# Designing a nanobody against riboflavin kinase

The target is riboflavin kinase from Mycobacteriales, or possibly one domain of it: MNLLGYAAGEIVRGEGRGAPMGFPTANIAAEDESRIPEDGVYFGWFTLADGDPPRGSLHPGTWLPTLVSVGENPTFDGRKRTVEAYVIDFDADLYGANAITELTHLVRKQEQFNSIDELIVAMNGDKASARELMSRYPARPQQS

The starting binder is a nanobody (VHH): EVQLVESGGGLVQAGGSLRLSCVASGITISKHFMAWYRQPPGNERDWVATIPGNLKALADSVKGRFTVSRDNAKNTLYLQMNSLEPEDTATYYCWDYDEKIWGQGTLVTVSS

The predicted pose of the binder on its target:
Amino acid sequence: MNLLGYAAGEIVRGEGRGAPMGFPTANIAAEDESRIPEDGVYFGWFTLADGDPPRGSLHPGTWLPTLVSVGENPTFDGRKRTVEAYVIDFDADLYGANAITELTHLVRKQEQFNSIDELIVAMNGDKASARELMSRYPARPQQS
Amino acid sequence: EVQLVESGGGLVQAGGSLRLSCVASGITISKHFMAWYRQPPGNERDWVATIPGNLKALADSVKGRFTVSRDNAKNTLYLQMNSLEPEDTATYYCWDYDEKIWGQGTLVTVSS
Repeated sequence: MNLLGYAAGEIVRGEGRGAPMGFPTANIAAEDESRIPEDGVYFGWFTLADGDPPRGSLHPGTWLPTLVSVGENPTFDGRKRTVEAYVIDFDADLYGANAITELTHLVRKQEQFNSIDELIVAMNGDKASARELMSRYPARPQQS
Repeated sequence: EVQLVESGGGLVQAGGSLRLSCVASGITISKHFMAWYRQPPGNERDWVATIPGNLKALADSVKGRFTVSRDNAKNTLYLQMNSLEPEDTATYYCWDYDEKIWGQGTLVTVSS
């Protein structure tokens, strides 16, 4: 199994851009940005860090499939990488949790959209791609 | 050349403890995504623990009994194994996700 990147950190409040479109995301304040790959949308795996209480069906050491949007926001010091995870088939509050996400497949490169409708179409395409990957990888792959 | 060398395995009675070490060379272990895996006899390698930065995750089967850590000054990854059970019998491997390399493994045998 090939790992394209990873991020680990606390789930913080973000801009909330996905929730109104039906894609509530968990924003990871990555402790180390050095392994966050280029901007884009990725498929991968998501778990809670050891020591965190369970959140719905997710508990530390259980890995769920996720879409992860990687981008950048301006800051006073330049640019800060953003890591926004949409945990698939998951419906519980992750705010304040500590999480680890692995990025295994590039689903879509960074794109500019002319409308919110175009963005929603792209995000639904991302979800369809993730469903195909979940069929191919029904559980987090073992390392060979 | 990057190398990972595990040690600390051996024979231990159920309920006992062992500490495994993985000494790394050719990398700075604190800057890599490190993990422990184990391979029970006749089975595939199973994930045990992962330590990206200061956070860690452990498999359900070892949660509450095992702890993963590292000593950056010694460039060494540790797996502290407490309350060992016969089902923990396996060869334990250190894995570097960034370099995509295994150590040679260290055998742990837990007797009932």

Residues are numbered sequentially along each chain, not by an antibody scheme. Every structure and binding outcome here is predicted, and none is measured.

The target site spans strands and loops. It offers nonpolar surface at Leu3, Tyr6, Ala8, Trp63 and Ile100, charges at Glu31, Arg35 and Asp50, and a polar tail from Arg140 to Ser144. The nanobody meets it with its framework and its three binding loops, CDR1, CDR2 and CDR3. Each variant is made from, and compared with, the best design so far.

1. Would Phe33Lys be a predicted step backward for this binder? Result: Yes, predicted binding worsens greatly. In CDR1, Phe33 rests against target Leu3 and Tyr6, with a backbone hydrogen bond to Tyr6. With lysine, the binder cannot be placed reliably. A likely reason is that a charged side chain suits this nonpolar patch poorly.

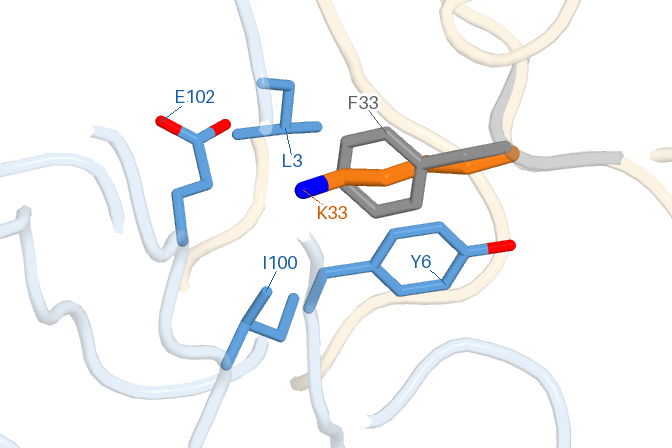
Phe33Lys is overlaid on the earlier pose, with the old side chain gray, the new one orange, and target Leu3, Tyr6, Ile100 and Glu102 blue. Throughout, dashed lines are the polar contacts of just the one model drawn; the discussion ignores those that don't recur across predictions.

2. What does Asp98Trp do to predicted binding? Result: It severely impairs modelled binding. Asp98 in CDR3 lies against target Arg35 and forms a salt bridge with it. Tryptophan removes the negative charge and adds bulk, and no dependable complex emerges. Either change could contribute.

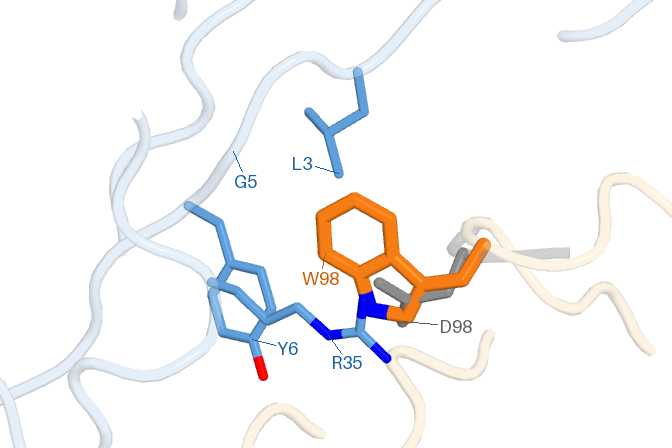
Asp98Trp is shown with target Leu3, Gly5, Tyr6 and Arg35.

3. Is the Ala57Asp variant expected to bind the target worse? Result: Yes, far worse in the prediction. Ala57 in CDR2 only grazes target Thr47, Leu48, Asp50 and Ile100, and with aspartate the binder's position becomes uncertain. The new carboxylate may be repelled by target Asp50, or poorly hydrated among the nonpolar neighbours.

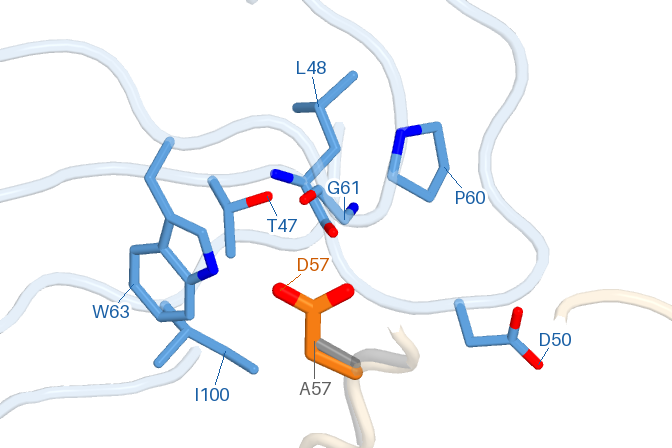
Ala57Asp is overlaid on the earlier pose near target Thr47, Leu48, Asp50 and Ile100.

4. Does the Pro52Trp variant enhance predicted binding? Result: No, it sharply reduces computed binding. Pro52 in CDR2 nestles against target Tyr6, Ala8 and Ile100. Tryptophan is also hydrophobic, yet it yields no trustworthy arrangement, which suggests that its double ring is too large for this space.

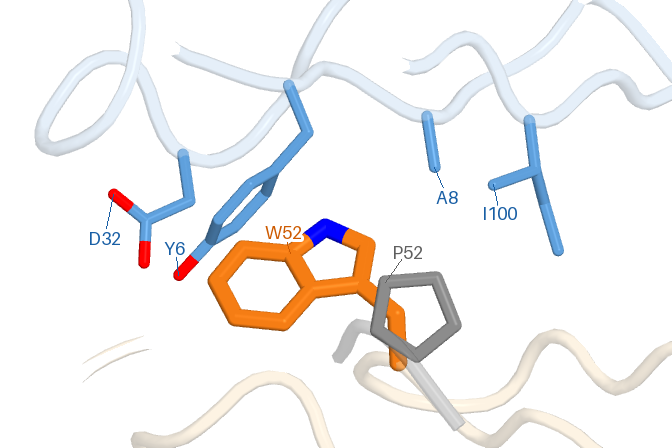
Pro52Trp appears beside target Tyr6, Ala8, Asp32 and Ile100.

5. Would Asn54Ser be a step backward in the model? Result: No, it is a predicted step forward, and this variant becomes the best design so far. Asn54 in CDR2 has a backbone hydrogen bond to target Glu31. Serine keeps it and adds a side-chain bond to the same residue, so its short hydroxyl seems well placed for the carboxylate. Binder Asp98 also gains a hydrogen bond to target Tyr6, which may help.

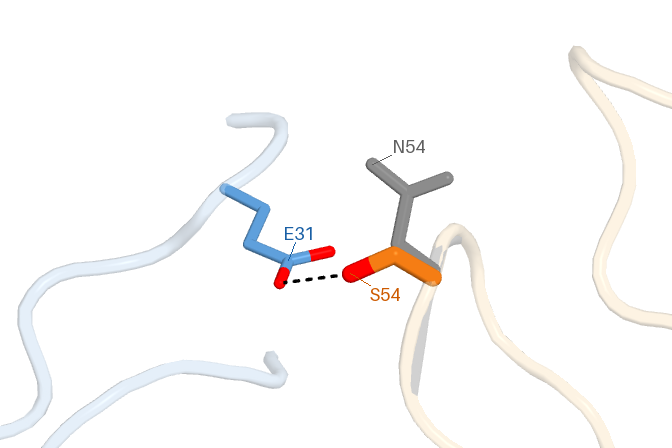
Asn54Ser is shown with target Glu31.

6. What does Gly53Trp do to modelled binding? Result: It greatly impairs predicted binding. Gly53 in CDR2 just brushes target Glu31, and the tryptophan variant has no convincing docked position. Glycine takes little room and allows unusual backbone angles, and the loop may depend on either property.

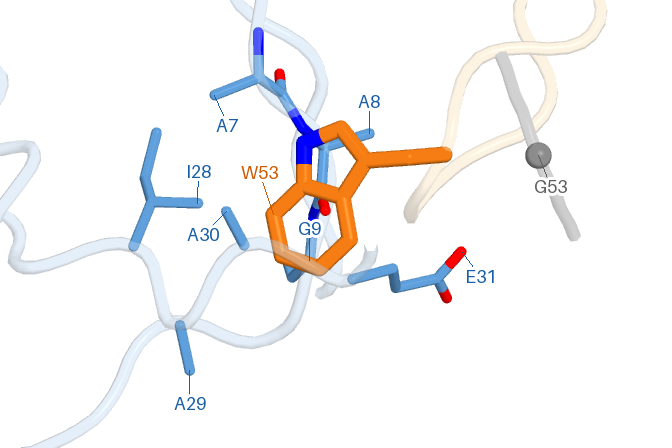
Gly53Trp is overlaid on the earlier pose among target residues including Ala8, Gly9, Ala30 and Glu31.

7. Is the Tyr97Phe variant predicted to bind the target worse? Result: Yes, it is expected to bind worse. Tyr97 in CDR3 leans on target Met1 and Leu3 and hydrogen-bonds to Arg140. Phenylalanine keeps the packing but loses that bond, and binder Lys100 loses its hydrogen bond to target Asn2. A wholly nonpolar ring may be a poorer match for these partly polar surroundings.

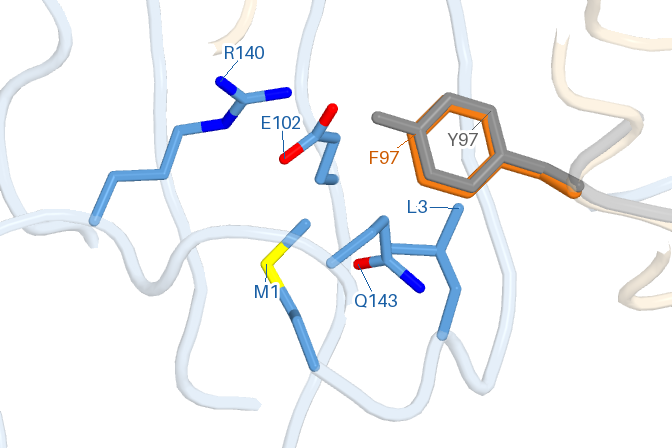
Tyr97Phe appears with target Met1, Leu3, Glu102, Arg140 and Gln143.

8. Does the Tyr97Ser variant enhance computed binding? Result: No, predicted binding falls steeply. Serine retains only a faint contact with target Leu3, giving up Met1 and Arg140. Hydrogen bonds also vanish from binder Asp98, Lys100 and Trp102 to target Tyr6, Asn2 and Ser144, respectively. A hydroxyl on a short side chain apparently cannot stand in for the ring, which may also support neighbouring contacts.

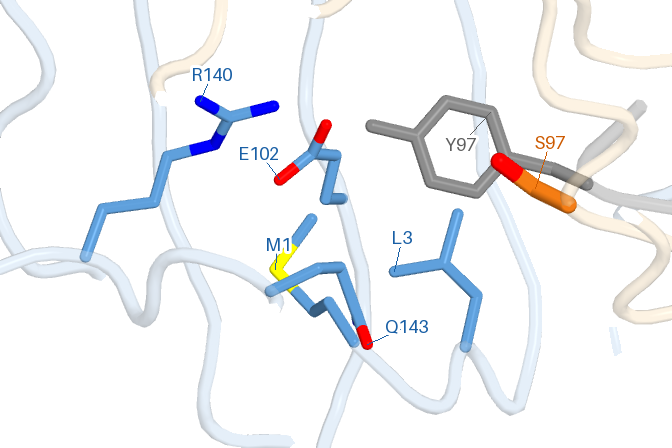
Tyr97Ser is drawn with target Met1, Leu3, Glu102, Arg140 and Gln143.

9. Would Leu55Met be a computed step backward? Result: Yes, predicted binding becomes far worse. Leu55 in CDR2 sits against target Ala8, Gly9, Glu31, Ala49, Asn98 and Ile100. Methionine touches the same residues, so the local contacts do not explain the drop. Farther away, binder Lys100 loses its bond to target Asn2, and binder Trp102 loses its bond and packing with target Ser144. Leucine's branched shape may help seat the whole binder.

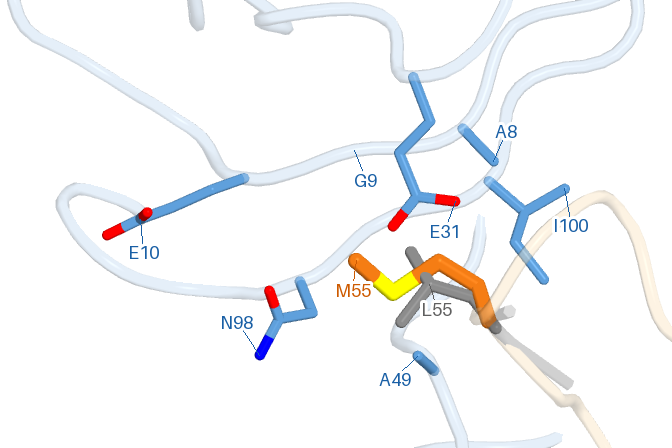
Leu55Met is shown among target Ala8, Gly9, Glu31, Ala49, Asn98 and Ile100.

10. What does Pro52Val do to predicted binding? Result: It enhances modelled binding and joins Asn54Ser in the best design so far. Valine meets target Tyr6, Ala8 and Ile100, as proline does. Binder Phe33 loses its backbone bond to target Tyr6, binder Tyr97 its packing with target Met1, and binder Lys100 its bond to target Asn2, so the contacts do not account for the gain. Perhaps valine fits the patch better or relaxes the backbone while remaining compact.

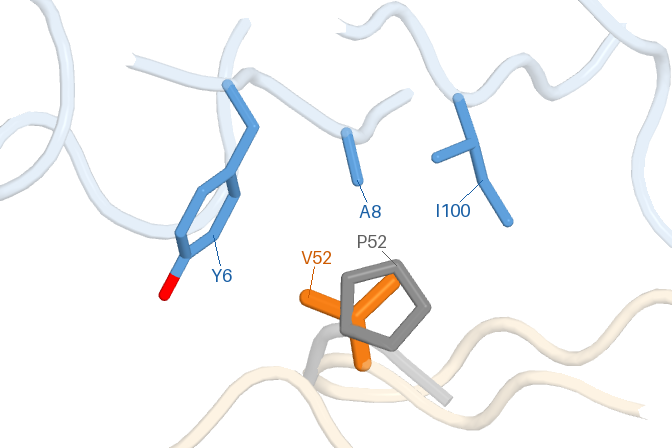
Pro52Val appears with target Tyr6, Ala8 and Ile100.

11. With Val52 now in the binder, is the Tyr97Phe variant expected to bind worse? Result: Yes, the prediction is again worse. Tyrosine contacts target Leu3 and hydrogen-bonds to Arg140, whereas phenylalanine lies against target Leu3 and Tyr6. The added packing seemingly fails to make up for a ring with no polar group.

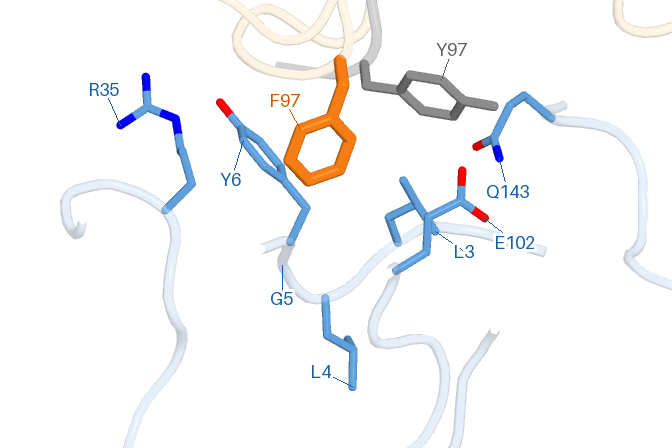
Tyr97Phe is drawn with target residues including Leu3, Tyr6, Arg35 and Glu102.

12. Does the Phe33Leu variant enhance modelled binding? Result: No, predicted binding is about unaltered, and Phe33 stays. Here phenylalanine covers target Leu3, Tyr6 and Glu102. Leucine packs only against Tyr6 and regains the backbone bond to it, while binder Val52 loses its packing with target Ala8. Read alongside the lysine variant, this suggests that hydrophobic character matters more here than aromaticity.

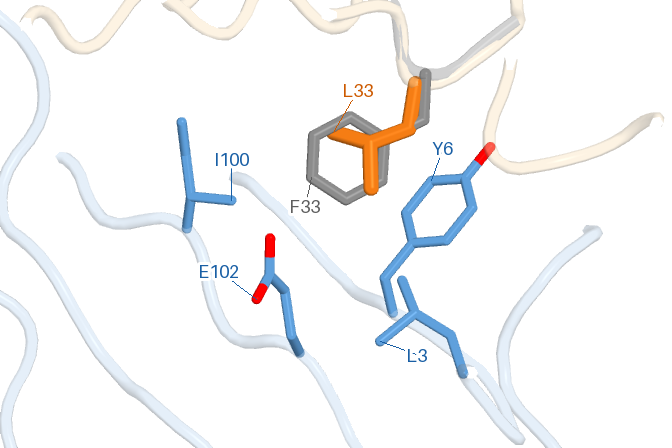
Phe33Leu is shown with target Leu3, Tyr6, Ile100 and Glu102.

13. Would Lys100Asp be a predicted step backward? Result: Yes, computed binding worsens. Lys100 in CDR3 now only skims target Asn2 and Leu3, and aspartate makes no consistent contact. Binder Arg45 gains packing with target Gln143, but binder Phe33 loses its packing with target Leu3. The cost may be indirect, perhaps from adding negative charge to an already acidic loop.

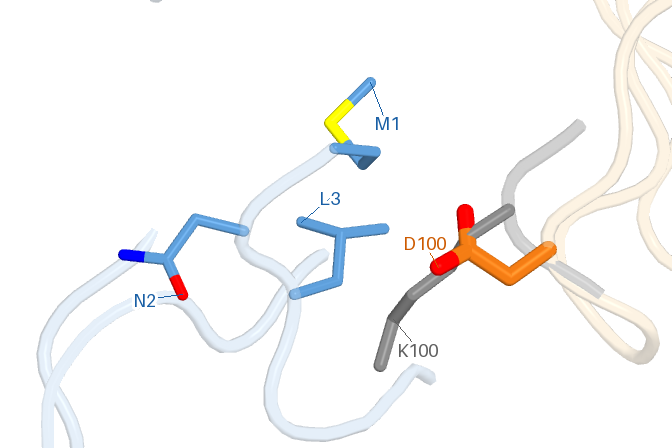
Lys100Asp appears near target Met1, Asn2 and Leu3.

14. What does Gly53Lys do to computed binding? Result: It impairs predicted binding. Where glycine hardly reaches target Glu31, lysine lies against both Glu31 and Asp32, and binder Phe33 gains contact with target Ile100. These additions do not explain a loss. As with tryptophan, a side chain here may crowd or strain the loop, even when its charge complements the target.

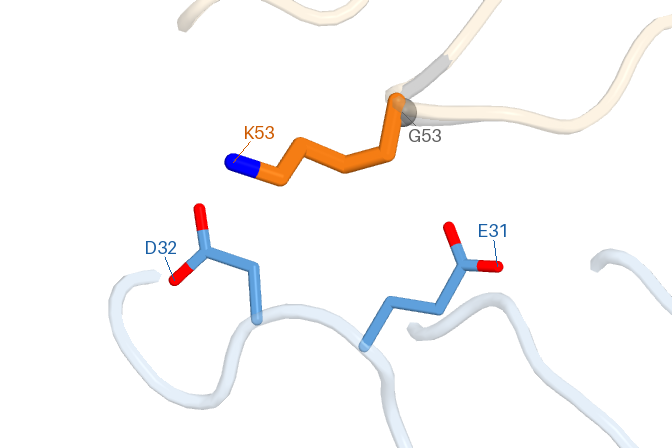
Gly53Lys is drawn with target Glu31 and Asp32.

15. Is the His32Asn variant predicted to bind worse? Result: No, it is expected to bind about equally, and His32 stays. Both side chains at this CDR1 position make only glancing contact with target Tyr6 and Arg35, so the replacement probably changes little at the interface.

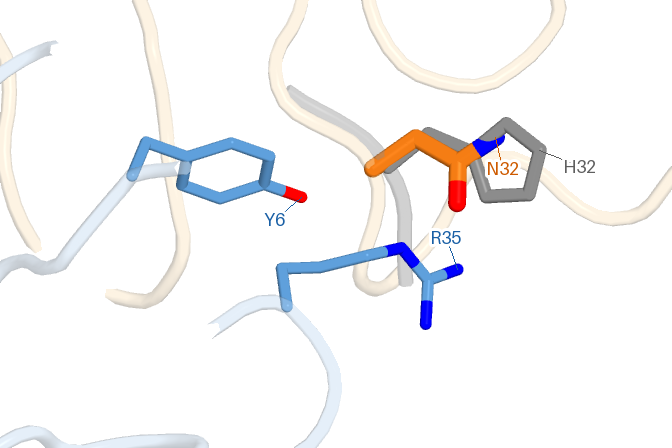
His32Asn is shown beside target Tyr6 and Arg35.

16. Does the Asp98Ala variant enhance predicted binding? Result: No, it greatly reduces modelled binding. Asp98 packs against target Tyr6 and Arg35, with a hydrogen bond to the former and a salt bridge to the latter. Alanine scarcely reaches Arg35. Binder Tyr97 gains packing with target Tyr6, while binder Trp95 loses it with target Gln143. Since both a small and a large replacement fare badly, the missing carboxylate is the likely cause.

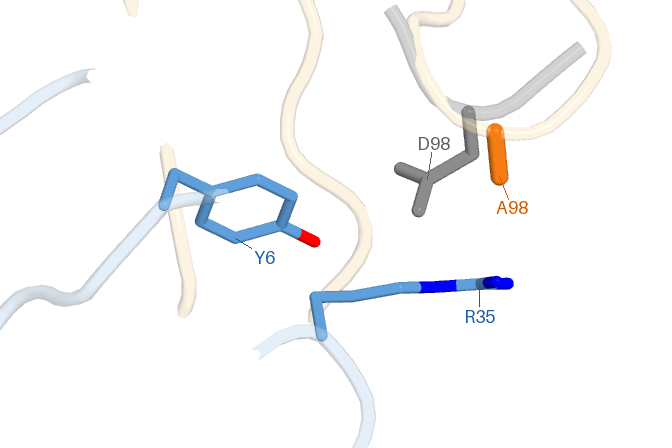
Asp98Ala appears with target Tyr6 and Arg35.

17. Would Leu58Arg be a step backward in the prediction? Result: No, it is more like standing still in modelled binding, and Leu58 stays. This CDR2 leucine rests on target Asp50. Arginine keeps that contact and adds a salt bridge, and binder Lys56 also gains packing there. The cost of drawing the charges away from water may offset their attraction.

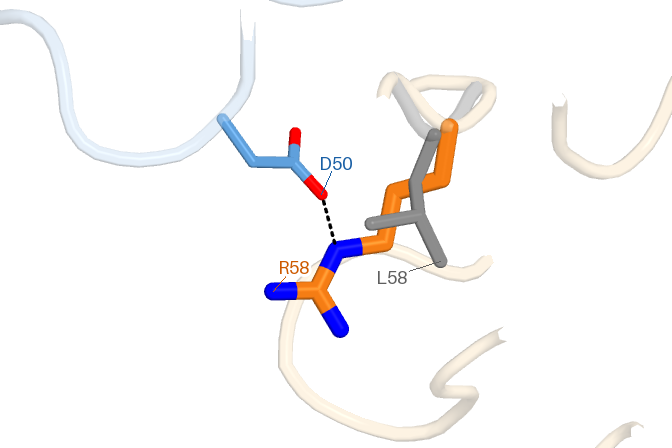
Leu58Arg is drawn with target Asp50.

18. What does Tyr97His do to modelled binding? Result: It leaves predicted binding about unchanged, and Tyr97 stays. Histidine keeps the packing with target Leu3 but lacks the hydrogen bond to Arg140, so that bond appears dispensable. Taken with the phenylalanine and serine variants, this points to a preference for a ring with some polarity.

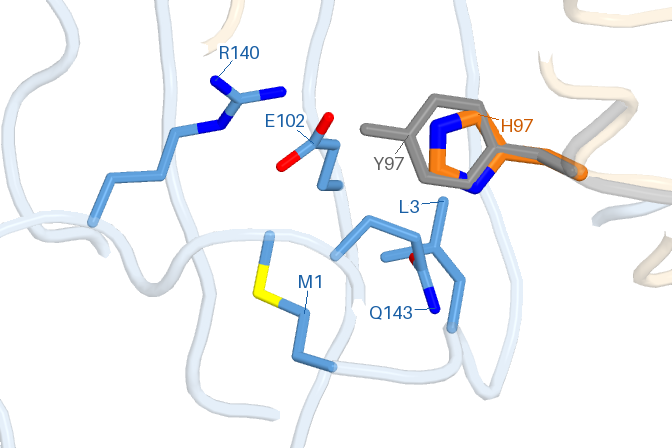
Tyr97His is shown with target Met1, Leu3, Glu102, Arg140 and Gln143.

The best design overall carries Pro52Val and Asn54Ser, has a confidently modelled interface, and is predicted to bind far better than the start: EVQLVESGGGLVQAGGSLRLSCVASGITISKHFMAWYRQPPGNERDWVATIVGSLKALADSVKGRFTVSRDNAKNTLYLQMNSLEPEDTATYYCWDYDEKIWGQGTLVTVSS

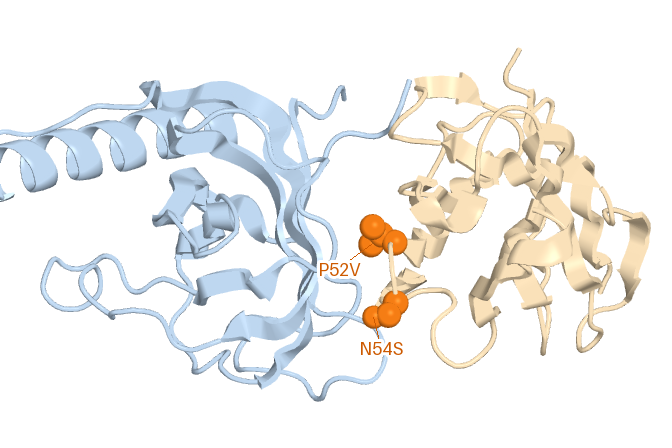
The final complex shows the target in pale blue and the binder in pale orange, with the Pro52Val and Asn54Ser side chains as orange spheres.

For this target, the predictions favor hydrophobic side chains of the right size over its Leu3, Tyr6, Ala8 and Ile100. On the binder, that means phenylalanine or leucine at 33, compact valine at 52, and leucine rather than methionine at 55. They also favor binder Ser54 facing target Glu31, binder Asp98 facing target Arg35 and Tyr6, and a polar ring, tyrosine or histidine, at binder position 97.

Other modelled contacts remain untested by replacement. Binder Trp47 lies on target Gly61 and Trp63, binder Lys56 pairs backbones with target Asp50, and binder Asp60 and Lys63 bond to target His59 and Pro60. Binder Tyr37, Glu44 to Asp46, Trp95 and Trp102 hold the target's tail.

The binder tolerates asparagine at 32 and arginine at 58 without predicted gain. The predictions favor keeping Gly53 and avoiding lysine at 33, tryptophan at 52, aspartate at 57 or 100, serine or phenylalanine at 97, and loss of the carboxylate at 98.